# Substitutions in a minibinder against a blue copper domain protein

Target sequence: MKKTTQLLGIFLGAVWLNLAAAGNDVVNVEELDIEYAPDAITLQLGQTLHLVNKDPFFHNSRISVLKADGSEGTVVMKAKKELPNDETDFKFTKTGKYKIRCMVHDGMTAVVTVTK

Starting binder sequence: QKSLFEQMLDKFEAFPASKKNANHLDKQLESYAEEGVVPSPEQKERILRIFKRLVGDVDPFKGKPGFRMLQ

Here is the predicted structure of the unmutated complex.
């Protein structure tokens, strides 16, 4: 029984890594009280950024490349109107740093670090 | 069961007084109007009280799209 459990543990460990990768496909960020929560996000290429508008406010999240000098570069996700309870999914195609900015609320920003 | 519009007003009643938060309220009024939500006379009075708490002097807002709905 213990020897069989150990073999099943190794197999479940490998399956768990595959299931965990599938279960970790999504990184959730809430838009709440005019803030991104969390406002510092790390994800790997292939993971989905999932934004959920938890406010009774309309939001307009834009994502752009964050340059080394702190300025914003190329827009990778256009701002669109986000109604209360709307969900937005986005996948990054390149590693690097990105800024999320709500286009209607000054100072509502987050930083995304995308790794392999 | 409180409407999303009423929930929005509740949030702004609790927010710190600032011109920034008054600008946010104006934008939200415009956004809700685009979705067909028009404040009742009672809600208009409530919204004006919120603006006065947020900025004191509402004159700079009288031309703004959201605030104009109160007039």
């Amino acid at each position: 029984m213990k020897k069989t459990t150990q073999l099943l543990g190794i197999f479940l460990g490998a399956v768990w890594l595959n299931l965990a990768a599938a279960g970790n496909d999504v990184v959730n960020v809430e838009e709440l009280d005019i803030e991104y929560a969390p406002d510092a996000i790390t994800l790997q290429l292939g993971q989905t950024l999932h934004l959920v508008n938890k406010d009774p406010f309309f939001h307009n999240s834009r994502i752009s490349v964050l340059k080394a000098d702190g300025s914003e570069g190329t827009v990778v996700m256009k701002a669109k109107k986000e109604l209360p309870n709307d969900e937005t999914d986005f996948k990054f195609t390149k590693t690097g740093k990105y800024k999320i900015r709500c286009m209607v609320h000054d100072g509502m920003t987050a930083v995304v670090t995308v790794t392999k | 069961q409180k409407s999303l519009f009423e929930q929005m007003l509740d949030k702004f009643e609790a927010f710190p007084a600032s011109k920034k938060n008054a600008n946010h309220l104006d934008k939200q009024l415009e956004s809700y109007a685009e979705e067909g939500v028009v404040p009742s006379p009672e809600q208009k009075e409530r919204i004006l009280r919120i603006f006065k708490r947020l900025v004191g002097d509402v004159d700079p807002f009288k031309g703004k799209p959201g605030f104009r709905m109160l007039q």

The target is a blue (type 1) copper domain-containing protein from a Gammaproteobacteria bacterium, and the binder has 71 residues. All structures and binding effects here are computed, not measured.

The site consists mostly of loops. Target P56, F57 and F58 form a hydrophobic center, bordered by D33, I34, K81, P84 and H105. The binder's first helix lies mainly over target P56 and F57, and its second mainly over F58. Each step alters the reference, the best design so far, and is compared with it. Substitutions always refer to the binder.

## The charged rim and the F58 contact

If K11→A + S31→E is applied to the starting binder, binding is predicted to go down. Binder K11 forms a salt bridge with target D33 and rests against P56 and F57, whereas alanine reaches only F57. Binder E31 gains a salt bridge with target K81, which apparently does not compensate, although the two effects are not separated.

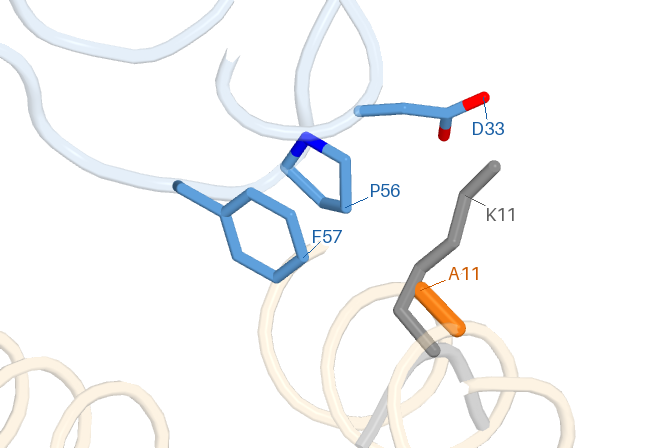
K11→A near target D33, P56 and F57, with the old side chain in gray, the new one in orange and target residues in blue. Only one of the repeated predictions is pictured each time, with dashes for its possible hydrogen bonds; the description keeps to bonds found in a majority of the models.

The next step tries S31→A + E35→N; binding rises, per the model. Both positions stay against target F58, while binder residue 35 trades its salt bridge with target K81 for contact with L83. Binder H24 gains target F57 and a hydrogen bond to H105, and binder F15 leaves target I34. Compact, uncharged side chains may suit the surroundings of the F58 ring. This design becomes the reference.

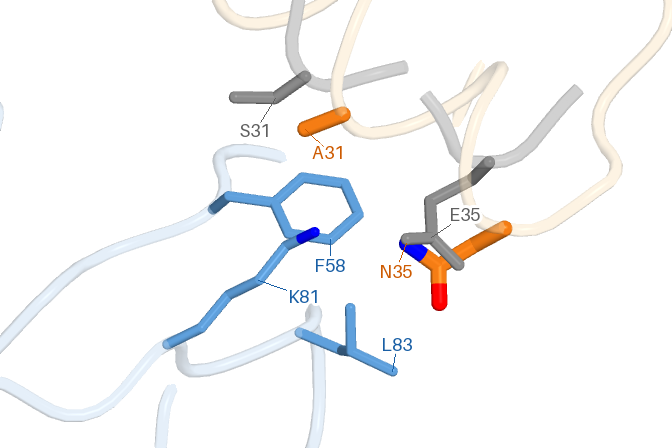
S31→A + E35→N near target F58, K81 and L83.

Predicted binding, given Y32→F + E34→M, drops sharply. Phenylalanine still meets target F58 but lacks the hydroxyl that bonds to the P56 backbone. Methionine gives up the salt bridge with target K81 and finds no lasting partner. Binder H24 also loses its new contacts. The missing polar links are a likely cause, but their shares are unknown.

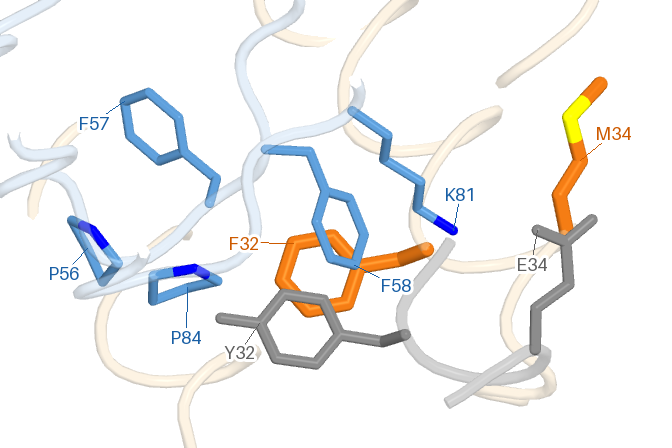
Y32→F + E34→M near target P56, F57, F58 and K81.

## The first helix and its adjoining loop

Bearing M8→Y, the binder is predicted to bind far less strongly. The flexible methionine fits against target P56 and F57, where a rigid ring may lack room. The variant cannot be placed reliably on the target, so no new contacts are available to test that idea.

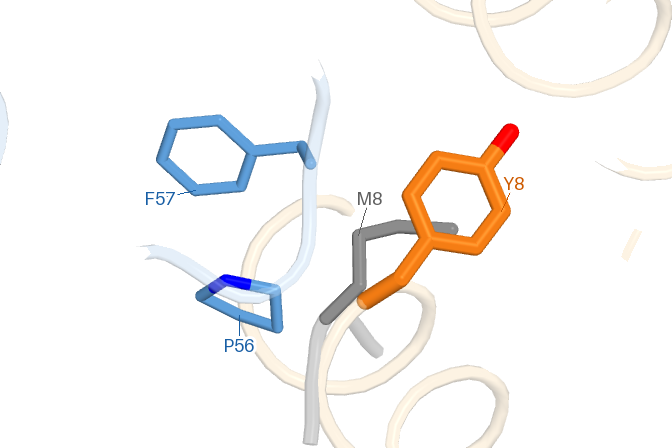
M8→Y near target P56 and F57.

What F15→T does in the model is reduce binding. Binder F15, in the loop after the first helix, leans on target F57, while threonine makes no stable contact. It is probably too short to replace the meeting of two aromatic rings.

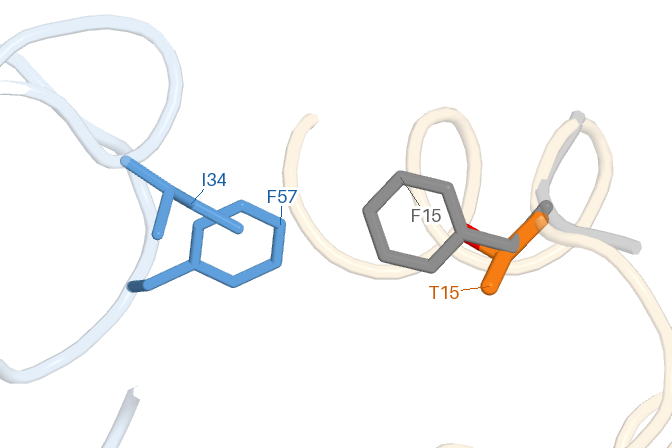
F15→T near target I34 and F57.

If L4→Y + K52→E is applied, binding is expected to go up. Tyrosine retains the leucine's contact with target P84 and extends to N85. Binder position 52, in the third helix, has no steady contact in either form. The broader coverage is a plausible explanation, though the charge reversal could act at a distance. Both substitutions enter the reference.

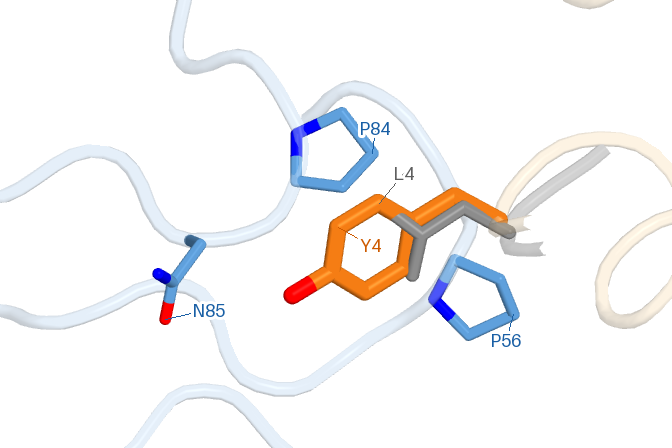
L4→Y near target P56, P84 and N85.

## Around the central target loop

This step tries F15→Y + Q28→I; modelled binding drops. Binder Q28 lies against target F57 and F58 and hydrogen bonds to the F58 backbone, which an isoleucine side chain cannot do. The binder adopts another pose, with I28 on target D33 and I34, and Y15 only grazing target E35. Losing the backbone bond may permit this shift.

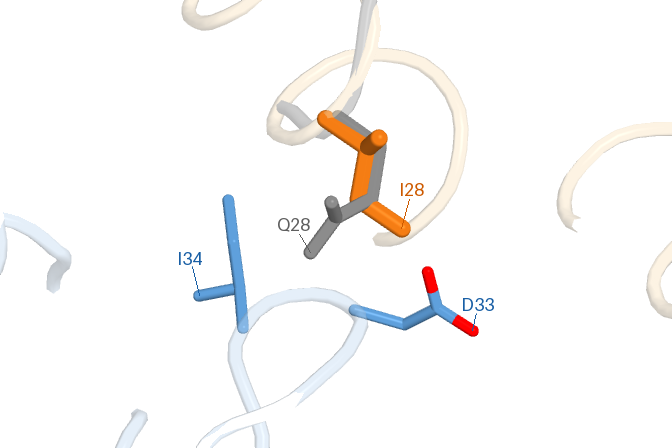
Q28→I near target D33 and I34, with the old binder superposed on the new pose.

Computed binding, given M8→E + Y32→L, falls steeply, and no dependable pose emerges. Glutamate brings a charge to a position that faces the nonpolar target P56 and F57, and leucine cannot reproduce the tyrosine's bond to the P56 backbone. Either change could be responsible.

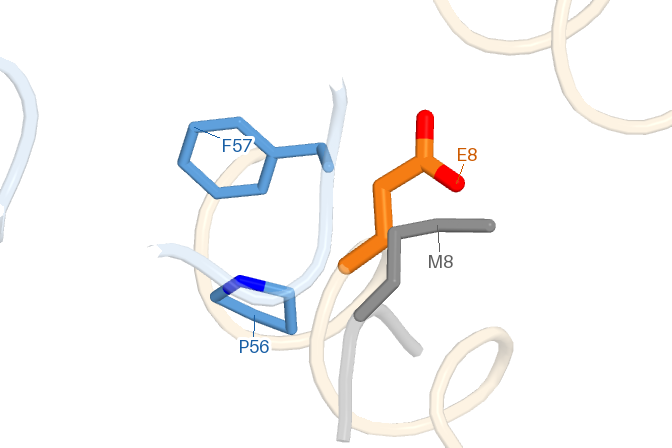
M8→E near target P56 and F57.

Bearing K11→L + A31→E, the binder is expected to bind much less strongly. Leucine preserves the packing against target P56 and F57 but forfeits the D33 salt bridge, while glutamate adds one to target K81. As in the first step, exchanging one ion pair for the other appears unfavorable, here even with the nonpolar contacts of binder position 11 intact.

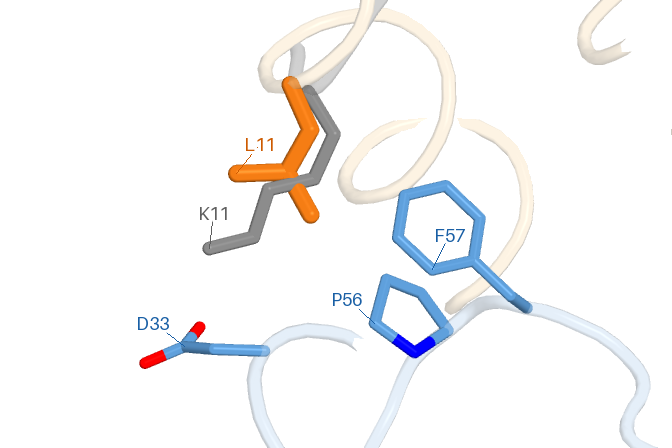
K11→L near target D33, P56 and F57.

## The second helix and neighboring positions

The predicted effect of N35→E is to reduce binding greatly. This reversion restores the salt bridge with target K81 and keeps contact with F58 and L83. However, binder Y4 loses target N85, and binder H24 loses target F57 and its bond to H105. The step isolates a preference for asparagine, perhaps because the longer, charged glutamate alters how the binder sits.

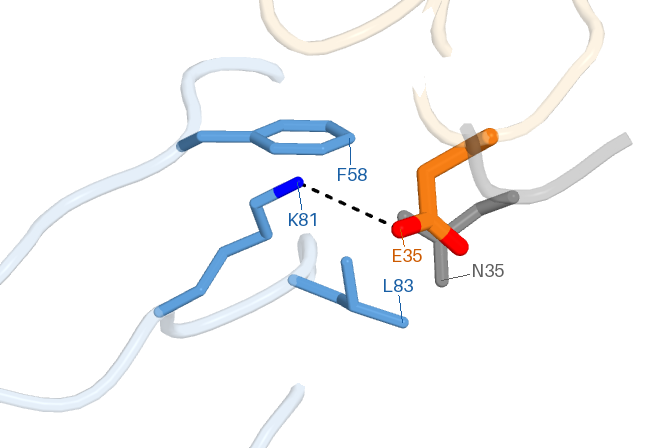
N35→E near target F58, K81 and L83.

If K27→I is applied, binding is predicted to go up. The lysine has no persistent target contact, and isoleucine only brushes target V104. A nonpolar neighbor may suit that valine, but so light a touch does not fully explain the gain. The substitution is carried into the reference.

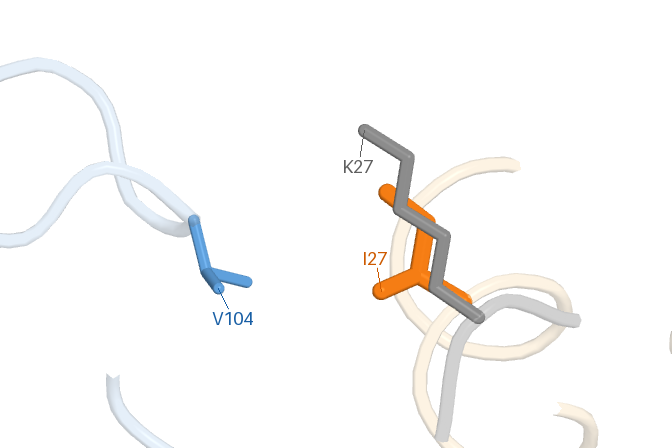
K27→I near target V104.

The following step tries K11→V + A31→M; binding drops, per the model. Valine keeps target F57 but loses P56 and the D33 salt bridge. Methionine meets target F58 as alanine does, gaining no new partner from its length. The lost lysine contacts offer the simplest explanation, though the methionine may also contribute.

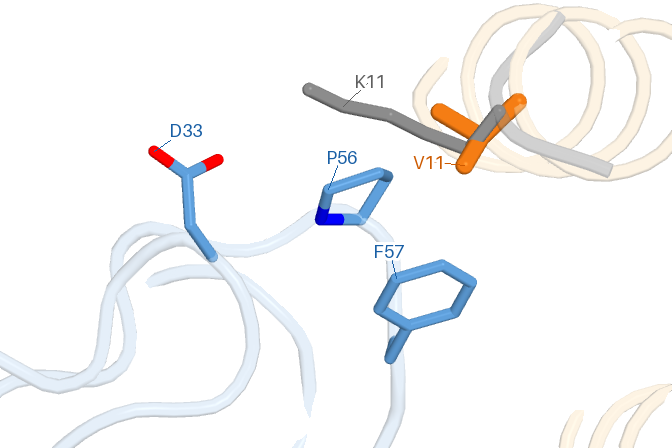
K11→V near target D33, P56 and F57.

Predicted binding, given Y32→M, drops sharply. Methionine contacts target P84 in place of F58 and makes no bond to the P56 backbone. Binder F12 and N35 lose target F57 and F58 respectively, although binder I27 gains F58. The tyrosine thus seems to support its neighbors' packing as well as its own.

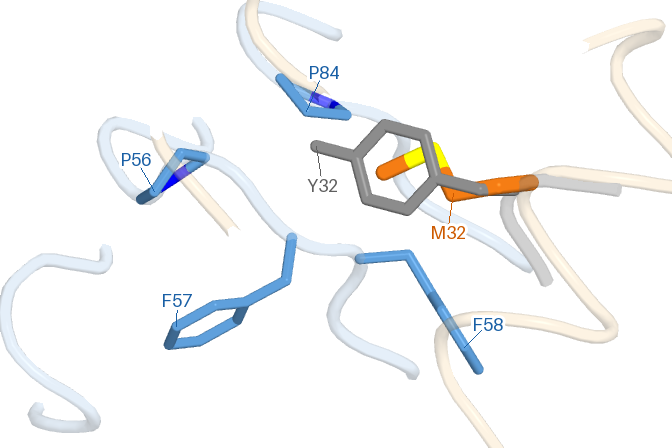
Y32→M near target P56, F57, F58 and P84.

Bearing A31→G + Y32→S, the binder binds far less strongly in the model. Serine has a hydroxyl but seems too short to deliver it, and holds no target contact. Glycine exchanges packing against target F58 for a backbone hydrogen bond to K81, and may loosen the helix. Binder F12 and N35 again lose their aromatic partners.

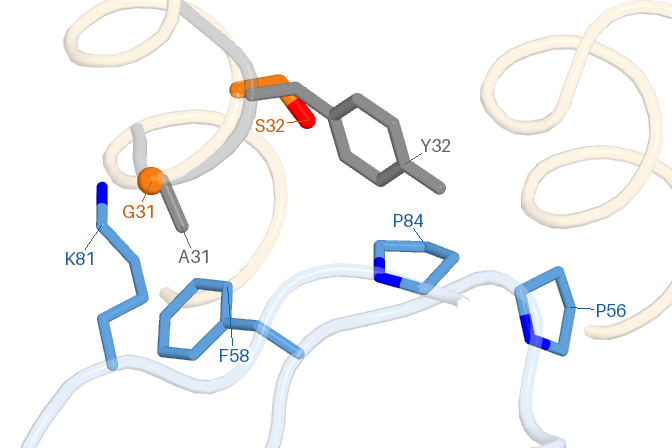
A31→G + Y32→S near target P56, F58, K81 and P84.

## The side chains surrounding target F57

What F15→Y does on its own is reduce predicted binding. Tyrosine lies against target F57 just as phenylalanine does, so the contacts do not explain the decline. The added hydroxyl may be poorly accommodated in this nonpolar setting.

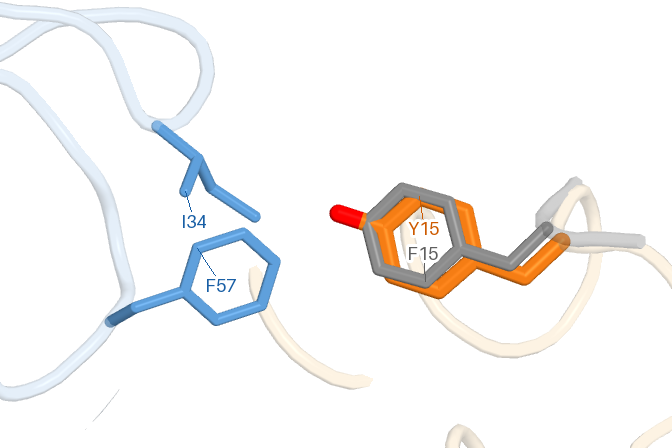
F15→Y near target I34 and F57.

If Q28→L is applied, binding is expected to go down steeply. Leucine retains target F57 and F58 but loses the bond to the F58 backbone. Nearby contacts rearrange: binder K11 gains a salt bridge with target D55, but binder M8 leaves target P56, and binder F15 and H24 leave target F57. Nonpolar packing apparently cannot replace the glutamine amide.

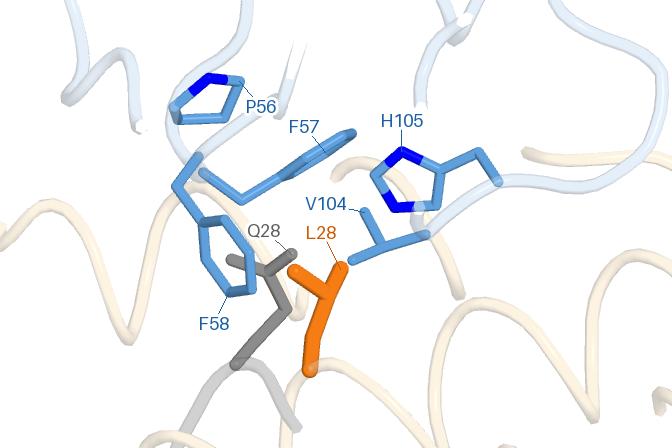
Q28→L near target P56, F57, F58, V104 and H105.

Another step tries Q28→M; modelled binding drops greatly. The pose changes, taking binder residue 28 from target F57 and F58 to D33 and I34, as with isoleucine. All three nonpolar replacements lack the hydrogen bond, which suggests that it helps hold the second helix in register.

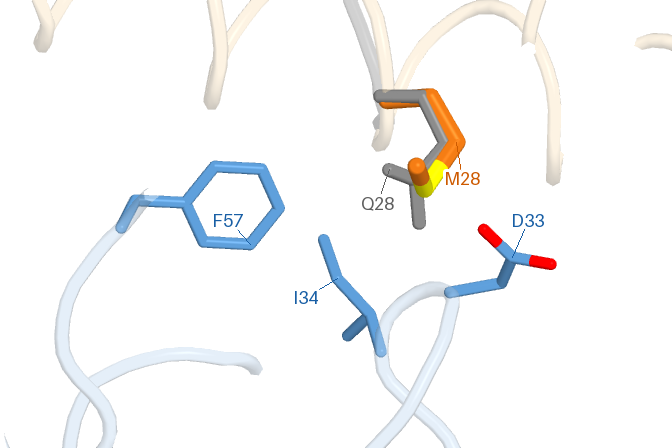
Q28→M near target D33, I34 and F57, with the old binder superposed on the new pose.

Computed binding, given K20→M, falls sharply. Binder K20, in the second helix, has no stable target contact, whereas methionine reaches target I34 and F57. Binder I27 settles against target V104, but binder H24 loses target F57 and its bond to H105. The new packing may displace a more valuable interaction.

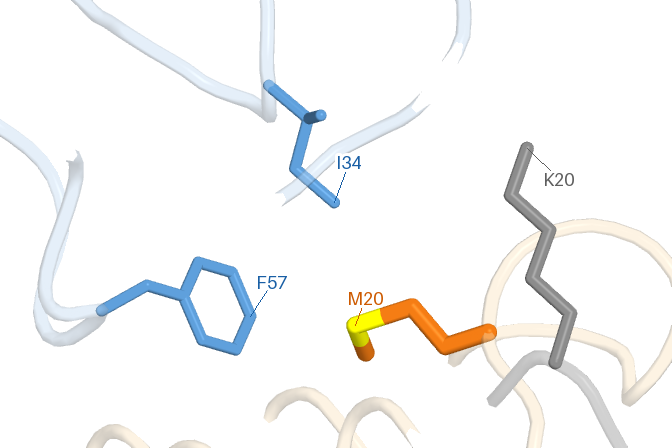
K20→M near target I34 and F57, with the old binder superposed on the new pose.

Bearing M8→A + A31→F, the binder is predicted to bind much less strongly. Alanine still touches target P56 and F57, and phenylalanine adds target K81 and V104 to the F58 contact, so the partners alone do not account for the loss. Binder position 8 may be underfilled, position 31 overcrowded, or both.

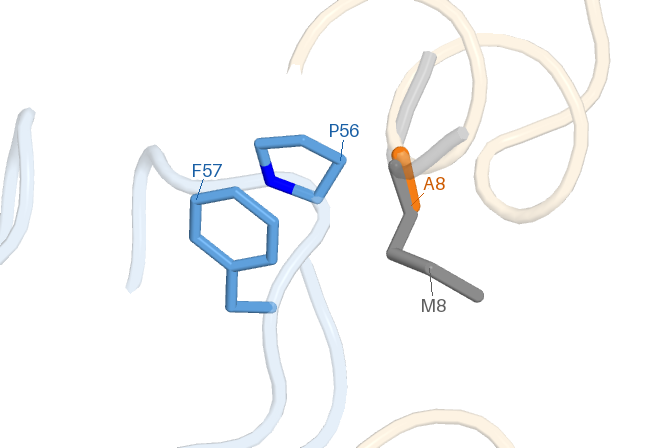
M8→A near target P56 and F57.

## The complete interface

The best design carries L4→Y + K27→I + S31→A + E35→N + K52→E. It is predicted to bind far better than the starting binder, and its interface is modelled with confidence.

Final binder sequence: QKSYFEQMLDKFEAFPASKKNANHLDIQLEAYAENGVVPSPEQKERILRIFERLVGDVDPFKGKPGFRMLQ

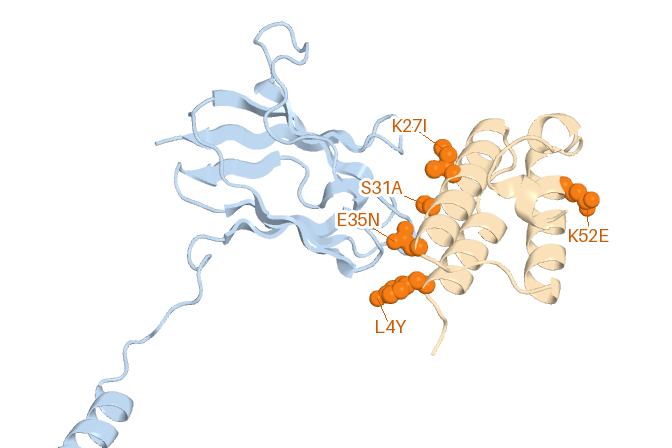
The whole final complex, with the target in pale blue, the binder in pale orange and side chains that differ from the start as orange spheres.

The predictions favor a binder that covers target P56, F57 and F58 while hydrogen bonding to that loop's backbone. Binder Q28 and Y32 do both, through an amide and a phenol. Flexible M8 and aromatic F12 and F15 supply nonpolar cover, although F12 is never varied. At the rim, the favored design pairs binder K11 with target D33, binder E34 with target K81, and binder H24 with target H105.

The predictions also favor neutral asparagine at binder position 35 and nonpolar isoleucine at 27. Small A31, aromatic Y4 and the noncontacting E52 are supported only as members of paired substitutions. Changes to avoid are nonpolar residues at 28, loss of the tyrosine at 32, hydroxyl-bearing residues at 15, tyrosine at 8 and methionine at 20, and probably also removal of K11 or enlargement of A31. An added salt bridge or hydrophobic contact is not enough in these models, and it often comes at the expense of the polar links that appear to position the binder.